Designing an antibody Fv against UPF0434 protein B1813_09265

The target is UPF0434 protein B1813_09265 from Actinomycetes, or possibly one domain of it. Its binding site is mostly loops, with a little helix and strand, and it mixes acidic side chains with small hydrophobic patches.

Target sequence: MAVTLDPQLLDILACPAPDHAPLTPGTPEDPEADALTCTSCGRVYEVRDGIPVLLLDEAVIADESASSDVPPDAEKSTSDGA

Starting Fv: VH: QVQLQESGPGLVKPSETLSLTCTVSGFSVSDNALHWVRQAPGKGLEWLGVINSAGRAYYNTPFTSRLTISVDTSKNQFSLKLSSVTAADTAVYYCARMYYSALDHWGQGTLVTVSS VL: EIVLTQSPDFQSVTPKEKVTITCRASQSVNLYLHWYQQKPDQSPKLLIKHATKSVSGIPSRFSGSGSGTDFTLTINSLEAEDAATYYCQQNFDSPPTFGQGTKLEIK

This is the structural model for those sequences.
């Protein structure tokens, strides 16, 4: 079950990385994951038992190809590619 | 296509304020963290500061009293003001976009000379 | 703040040889270590992101390795156009910092 964070808490949380950008729930691959993803640098932080683990050492880098600014070509992004 | 371009006066007198604007295209200033980096002649790269997608700026420690970075979303620009300049502030100034923590696009740079 | 120390500061190199440049961080930067190339009178250009990841449009002779505190940029079979200054940069923790640079010249 995905952990639901208080929207007001999300408004005040910031990525601990140098630009301190806003965080969004989930990952680019799974918006329902128990995680928070930085809207700027793409760092992913785990949410453990409803508690965001905002530690730089534990963050992982989100997959750029699943994200955002220039979506992959839909025809090329099918599972048939290597 | 992503582009950044610095503009502003190339000559600034000592004790005055250096003011630069970076005009961006191919993305919105509100989509990414945006950085200023400078390079004194013959020297390495020095990070000055960043403004994030929420409009909050963070500065390198030596510049916290003199540096302001701001954004104008309606013009798709962000800017730098550095007060009380000296000859030590003579440098090429670059604006750059951050994407997934790396500075993936840089402006061409603009030389600012501080001289009387 | 995290200090990045590059080695060497300067290297004179022969075309077609393999060149390695190191970057050491004063504390772990995980994989948030990036490499830039700066040719004379040009802006820096991103070569390698996140320590090891290739960048579109960059020749395959450039590669990166390492994690944590010890990182290496490798140029396999150097070309004359690779004469430039190379910088590592961390964006793990505030403030972001650059290494002092490594200048490569062609013999």
């Amino acid at each position: 079950m995905a952990v639901t964070l208080d929207p007001q808490l999300l408004d005040i949380l910031a990525c601990p990385a140098p630009d301190h950008a806003p965080l969004t729930p989930g990952t680019p691959e799974d918006p329902e994951a128990d995680a928070l993803t930085c809207t700027s640098c793409g760092r992913v932080y785990e949410v453990r038992d409803g508690i965001p683990v905002l530690l730089l050492d534990e963050a992982v880098i989100a997959d750029e190809s699943a994200s955002s600014d220039v979506p992959p070509d839909a025809e090329k992004s099918t599972s048939d590619g290597a | 296509q992503v582009q950044l371009q610095e503009s502003g006066p190339g000559l600034v007198k000592p004790s005055e304020t250096l003011s630069l604007t970076c005009t961006v295209s191919g993305f919105s200033v509100s989509d990414n963290a945006l950085h200023w980096v400078r390079q004194a002649p013959g020297k390495g790269l020095e990070w000055l500061g960043v403004i994030n997608s929420a409009g909050r700026a963070y500065y390198n420690t030596p510049f916290t009293s003199r540096l302001t970075i701001s954004v104008d979303t309606s013009k798709n620009q962000f800017s730098l003001k550095l007060s009380s300049v000296t000859a030590a502030d003579t440098a090429v100034y670059y604006c750059a976009r951050m994407y997934y923590s790396a500075l993936d696009h840089w402006g061409q740079g603009t030389l600012v000379t501080v001289s009387s | 703040e995290i200090v990045l120390t590059q080695s060497p500061d300067f290297q004179s190199v022969t075309p077609k040889e393999k060149v390695t440049i190191t970057c050491r961080a004063s504390q772990s930067v995980n994989l948030y270590l990036h490499w830039y190339q700066q040719k004379p009178d040009q802006s820096p250009k991103l070569l390698i992101k996140h320590a090891t990841k290739s960048v579109s449009g960059i020749p395959s002779r450039f590669s990166g390795s390492g994690s944590g505190t010890d990182f290496t940029l490798t140029i396999n079979s150097l070309e004359a156009e690779d004469a430039a200054t190379y910088y590592c940069q961390q964006n793990f923790d505030s403030p972001p910092t650059f290494g002092q640079g490594t200048k490569l010249e062609i013999k």

All structures and effects on binding here are computed, so they are plausible guesses rather than measurements. Antibody residues are marked VH or VL and numbered sequentially along each chain; unmarked residues belong to the target. Each trial is made from, and compared with, the best design so far, called the parent.

Q: What verdict would you give VL Asn30 to His for binding the target?

A: Favourable; predicted binding goes up. In CDR-L1, the asparagine only grazes Asp57 and Ala59, whereas the histidine rests against Asp57 and hydrogen bonds to it. The ring's longer reach probably suits this acidic partner, although the pose also shifts. The mutation is carried forward.

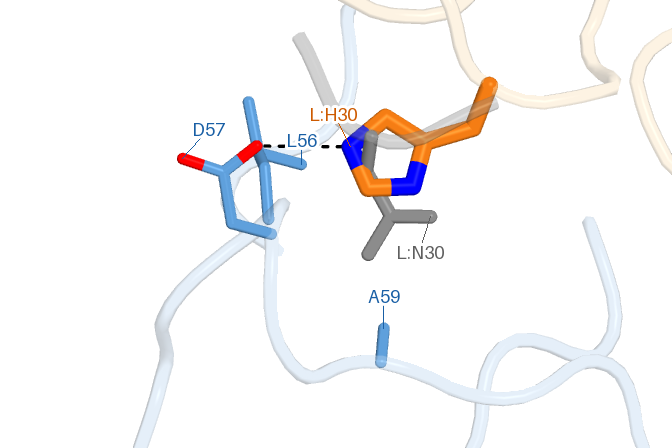
VL Asn30 to His, with the old side chain gray, the new one orange, and target residues Leu56, Asp57 and Ala59 blue. Throughout, dashed lines are the polar contacts of just the one model drawn; the discussion ignores those that don't recur across predictions.

Q: Does VH Met98 to Glu weaken binding?

A: No, predicted binding looks unaffected. The CDR-H3 methionine lies against Asp19, and glutamate puts a second negative charge beside that residue. Repulsion would be expected, but the pose shifts and VH Asn52 settles against Asp19, which may offset the cost. The parent stays.

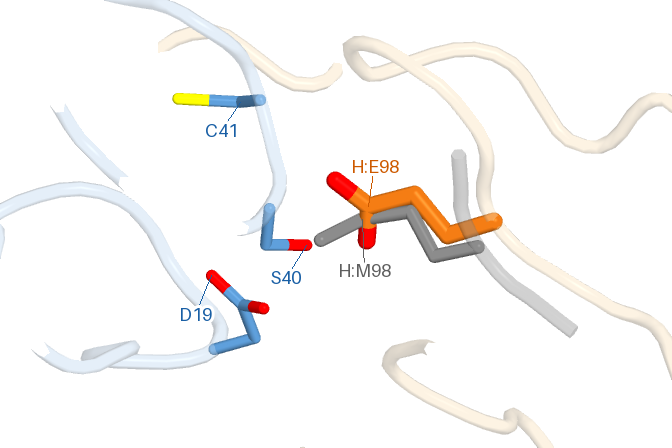
VH Met98 to Glu, with the target's Asp19, Ser40 and Cys41.

Q: Pick the word for the VH Tyr99 to Gln variant's binding: stronger or weaker?

A: Neither; it is modelled as about equal. Either residue at this CDR-H3 position only brushes Ser40, so the aromatic ring seems dispensable. The shifted pose gains a salt bridge from VL Lys49 to Glu64 but loses some packing on Asp19 and Cys41. Tyrosine is kept.

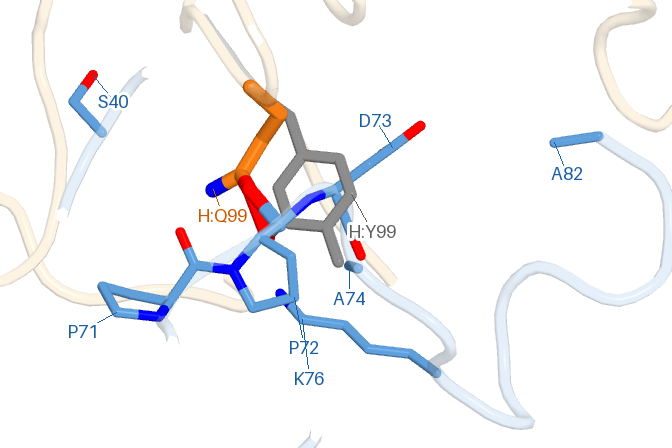
VH Tyr99 to Gln, with target residues including Ser40, Pro71 and Asp73.

Q: Assess whether combining VH Ala33 to Arg, VH Tyr100 to Lys and VL Ser56 to Tyr is likely to gain or lose affinity.

A: It is predicted to lose a great deal. No reliable pose emerges, leaving only the old contacts as clues. VH Ala33 in CDR-H1 touches Asp19, and VL Ser56 in CDR-L2 skims Pro71. VH Tyr100 in CDR-H3 lies against Cys41, Gly42 and Asp63, with a backbone hydrogen bond to Ser40. Losing that ring or crowding in an arginine could be costly, but no single mutation can be blamed. All three are dropped.

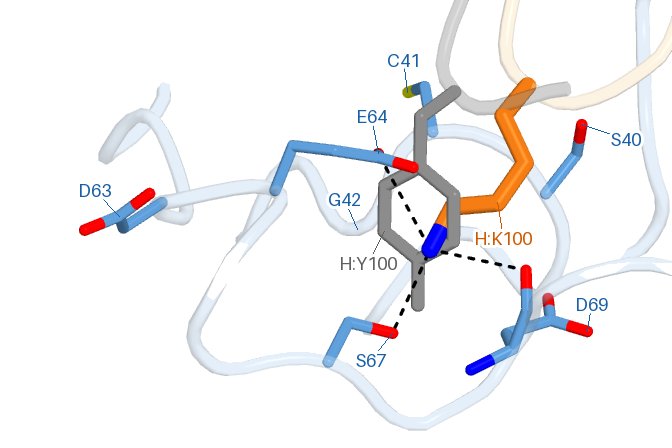
VH Tyr100 to Lys, with target residues including Ser40, Cys41, Gly42 and Asp63.

Q: Does the VH Ser101 to Ile variant hold on to the target more tightly?

A: Seemingly not; its predicted grip loosens sharply. This CDR-H3 serine makes only faint contact with Cys41, yet the variant cannot be placed with confidence. A bulky, branched side chain may crowd the interface or distort the loop. The parent stands.

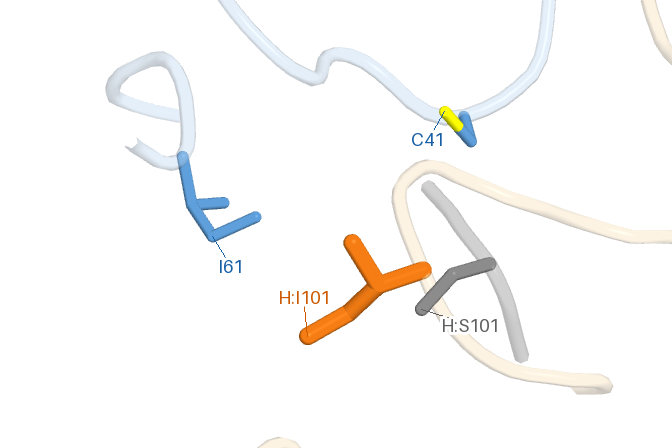
VH Ser101 to Ile, with the target's Cys41 and Ile61.

Q: Is VH Asn52 to Met a neutral change as far as binding goes?

A: No, it is predicted to be highly detrimental. The CDR-H2 asparagine hydrogen bonds to the backbone of Asp19 and His20 and sits against Ala21. Methionine has no amide to make those bonds, which probably explains why no convincing pose is found. Asparagine stays.

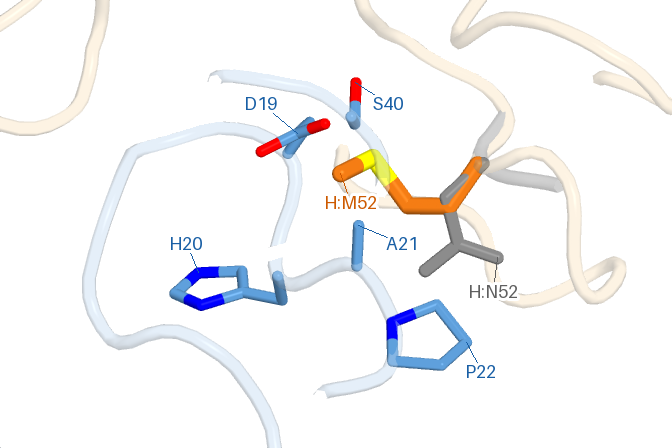
VH Asn52 to Met, laid onto the parent's pose, with target residues including Asp19, His20 and Ala21.

Q: What verdict would you give VH Asn32 to Tyr, VH Met98 to Glu and VL Ser94 to Glu together?

A: Favourable; computed binding rises. VL Glu94 in CDR-L3 keeps the serine's contact with Pro18 and adds a hydrogen bond to His20. VH Tyr32 in CDR-H1 just reaches Pro71 and Asp73, where asparagine had no steady partner. VH Glu98 again trades packing on Asp19 for a nearby like charge. The pose shifts, losing other contacts with Asp19 and pairing VL Lys49 with Glu64.

Since VH Glu98 alone was neutral, the bond to His20 is a tempting explanation, but nothing isolates it. All three mutations are carried forward.

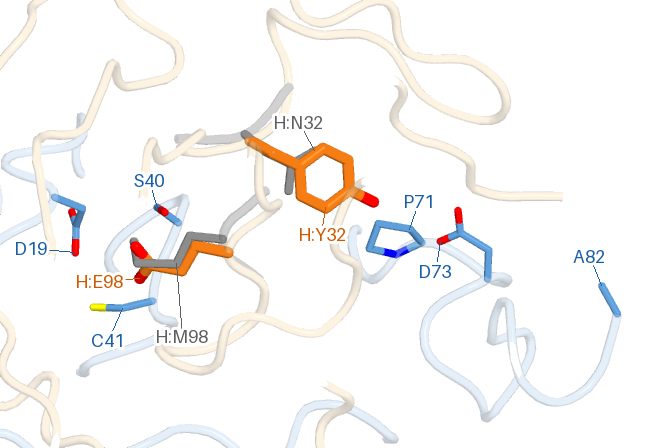
VH Met98 to Glu and VH Asn32 to Tyr, with target residues including Asp19, Ser40, Pro71 and Asp73.

Q: Does VL Leu31 to Lys weaken binding?

A: No, modelled binding looks much the same. Neither side chain at this CDR-L1 position touches the target steadily. The site is acidic, but a positive charge without a partner apparently adds little. Leucine remains.

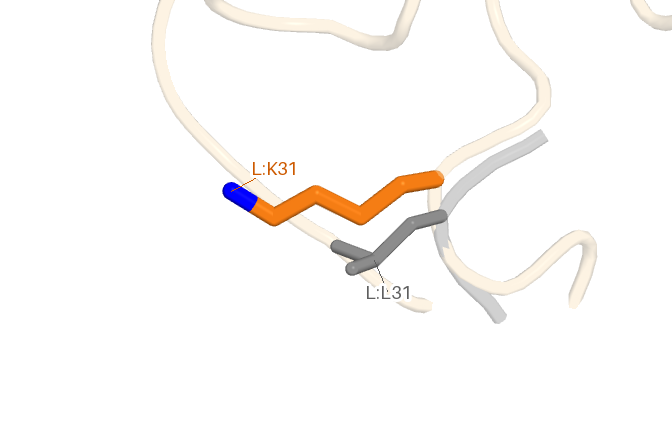
VL Leu31 to Lys, with no target residue near enough to draw.

Q: Which word fits the VH Ala54 to Lys variant's binding: stronger or weaker?

A: Weaker, by prediction. Both residues at this CDR-H2 position lean on Pro22, so the contacts do not explain the loss. The pose shifts, and a compact methyl group may simply suit the proline ring better than a long, charged chain. The mutation is discarded.

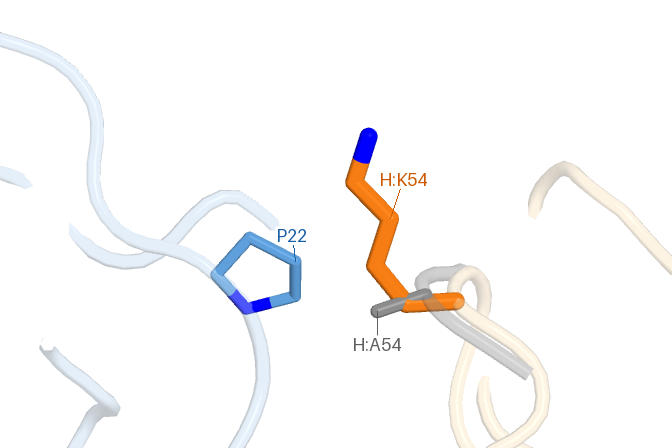
VH Ala54 to Lys, with the target's Pro22.

Q: Assess whether the VH Ser101 to Gly variant is likely to gain or lose affinity for the target.

A: It is expected to gain affinity. Glycine, like serine, only skims Ser40 and Cys41, so direct contacts offer no explanation. The pose adjusts, bringing VL Leu31 onto Ile61 and taking VH Tyr100 off Ala62. Together with the isoleucine result, this suggests that CDR-H3 benefits from less bulk or more backbone freedom here. Glycine is carried forward.

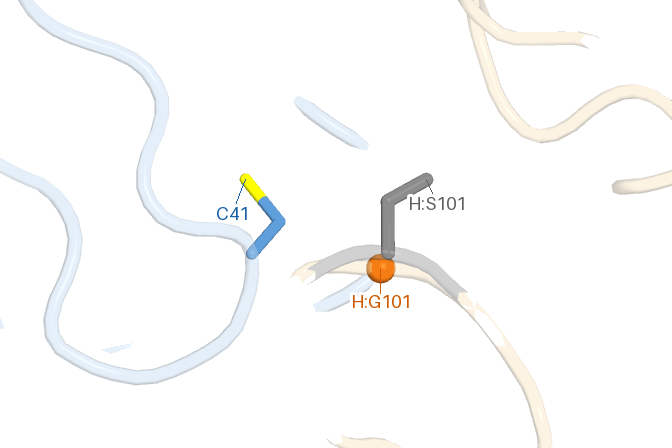
VH Ser101 to Gly, with the target's Cys41.

Q: Does the VH Ser53 to Asn variant hold on to the target more tightly?

A: Seemingly not; its predicted grip stays similar. The CDR-H2 serine lightly touches Pro22 and Thr39, while the longer asparagine hydrogen bonds to Thr39. However, VL Leu31 leaves Ile61 as the pose shifts, perhaps cancelling the gain. The parent is unchanged.

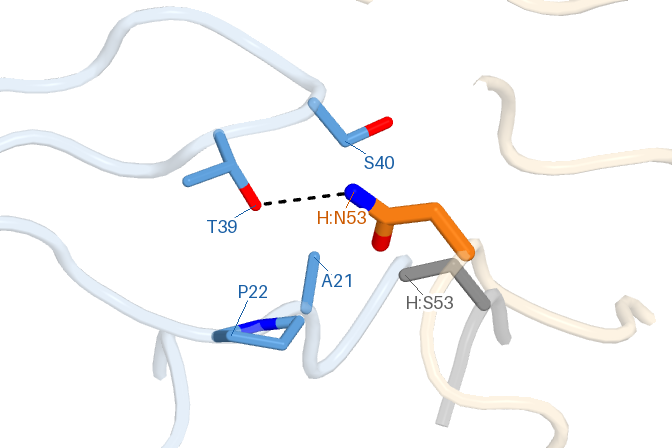
VH Ser53 to Asn, with the target's Ala21, Pro22, Thr39 and Ser40.

Q: Is VH Ala33 to Ser a neutral change as far as binding goes?

A: No, it is computed to be detrimental. Alanine now only grazes Asp19 and Ser40, and serine hydrogen bonds to both. Packing around Asp19 also increases, though VL Leu31 loses Ile61. These contacts do not readily explain the result; burying the polar groups may cost more than the new bonds repay. Alanine is retained.

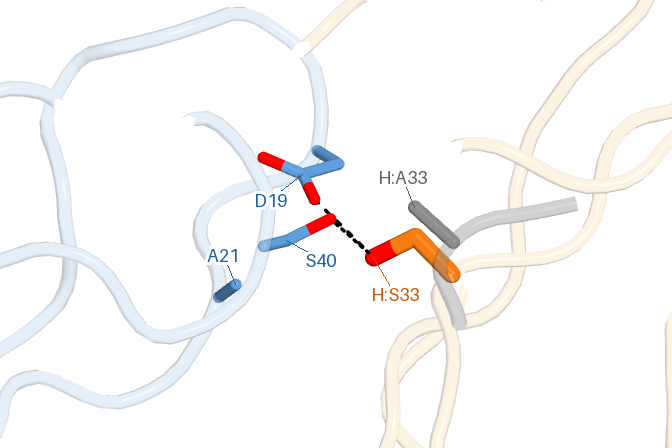
VH Ala33 to Ser, with the target's Asp19, Ala21 and Ser40.

Q: What verdict would you give VH Glu98 to His, VL Lys49 to Arg and VL Glu94 to Arg together?

A: Unfavourable; predicted binding falls steeply. In the parent, VH Glu98 hydrogen bonds to Ser40, the framework residue VL Lys49 forms a salt bridge with Glu64, and VL Glu94 touches Pro18 and hydrogen bonds to His20. The variant has no dependable pose. Disturbing these polar pairings may outweigh any benefit of extra positive charge, but the individual effects cannot be separated. None is kept.

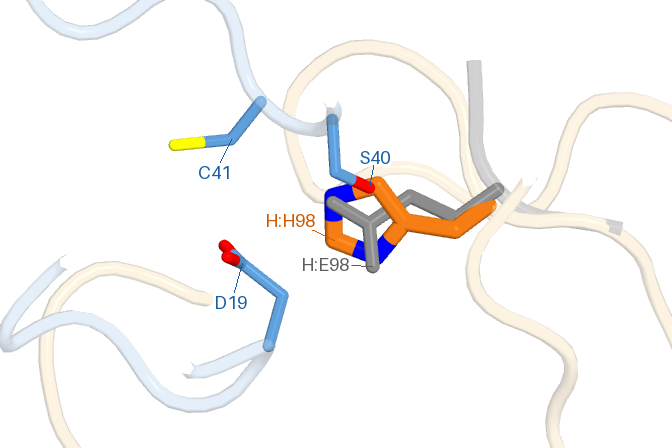
VH Glu98 to His, laid onto the parent's pose, with the target's Asp19, Ser40 and Cys41.

Q: Does VL Asn91 to Asp weaken binding?

A: No, computed binding is about level. This CDR-L3 position keeps its backbone hydrogen bond to Arg43, and aspartate adds a salt bridge to the same residue. The attraction may only just pay for stripping water from the charges. The parent stays.

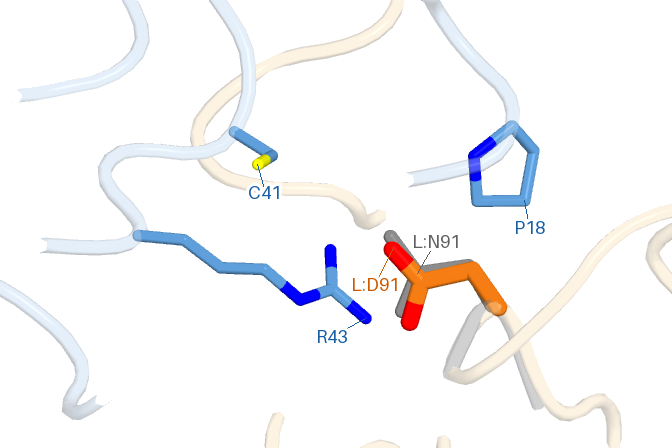
VL Asn91 to Asp, with the target's Pro18, Cys41 and Arg43.

Q: Pick the word for the VH Ala57 to Pro variant's binding: stronger or weaker?

A: Neither; the prediction is about equal. This CDR-H2 position has no lasting target contact before or after. The pose shifts, but the loop seems to tolerate proline's rigidity. The mutation is not adopted.

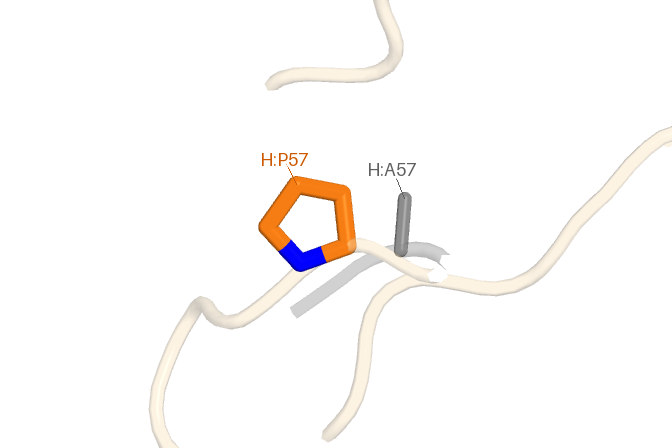
VH Ala57 to Pro, with no target residue near enough to draw.

The best design overall carries VH Asn32 to Tyr, VH Met98 to Glu, VH Ser101 to Gly, VL Asn30 to His and VL Ser94 to Glu. Its predicted binding is far better than the start's, and its interface is modelled with moderate confidence.

Final Fv: VH: QVQLQESGPGLVKPSETLSLTCTVSGFSVSDYALHWVRQAPGKGLEWLGVINSAGRAYYNTPFTSRLTISVDTSKNQFSLKLSSVTAADTAVYYCAREYYGALDHWGQGTLVTVSS VL: EIVLTQSPDFQSVTPKEKVTITCRASQSVHLYLHWYQQKPDQSPKLLIKHATKSVSGIPSRFSGSGSGTDFTLTINSLEAEDAATYYCQQNFDEPPTFGQGTKLEIK

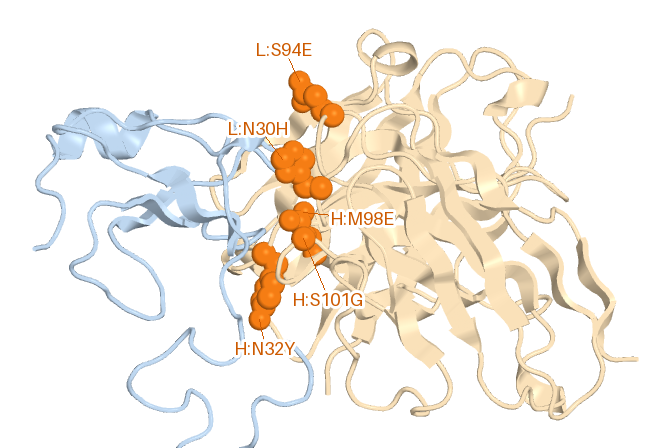
The whole final complex, with the target pale blue, the binder pale orange and side chains that differ from the start as orange spheres.

The predictions favor well-placed polar groups: an amide at VH Asn52 for the backbone of Asp19 and His20, and VL His30 for Asp57. They also favor keeping VL Glu94 by His20, VH Glu98 by Ser40 and VL Lys49 by Glu64, though that evidence comes from grouped mutations. Rings supply much of the modelled packing, with VH Tyr100 on Gly42 and Glu64, VL Tyr32 and VL His50 on Ile61, VL Phe92 on Leu56 and VL Pro96 on Pro18, but none is tested alone.

Small side chains are preferred at VH Ala33, VH Ala54 and VH Gly101. The predictions argue against enlarging these, making VH Asn52 hydrophobic, or adding positive charge merely because the target is acidic. Even a new hydrogen bond or salt bridge does not by itself ensure better predicted binding.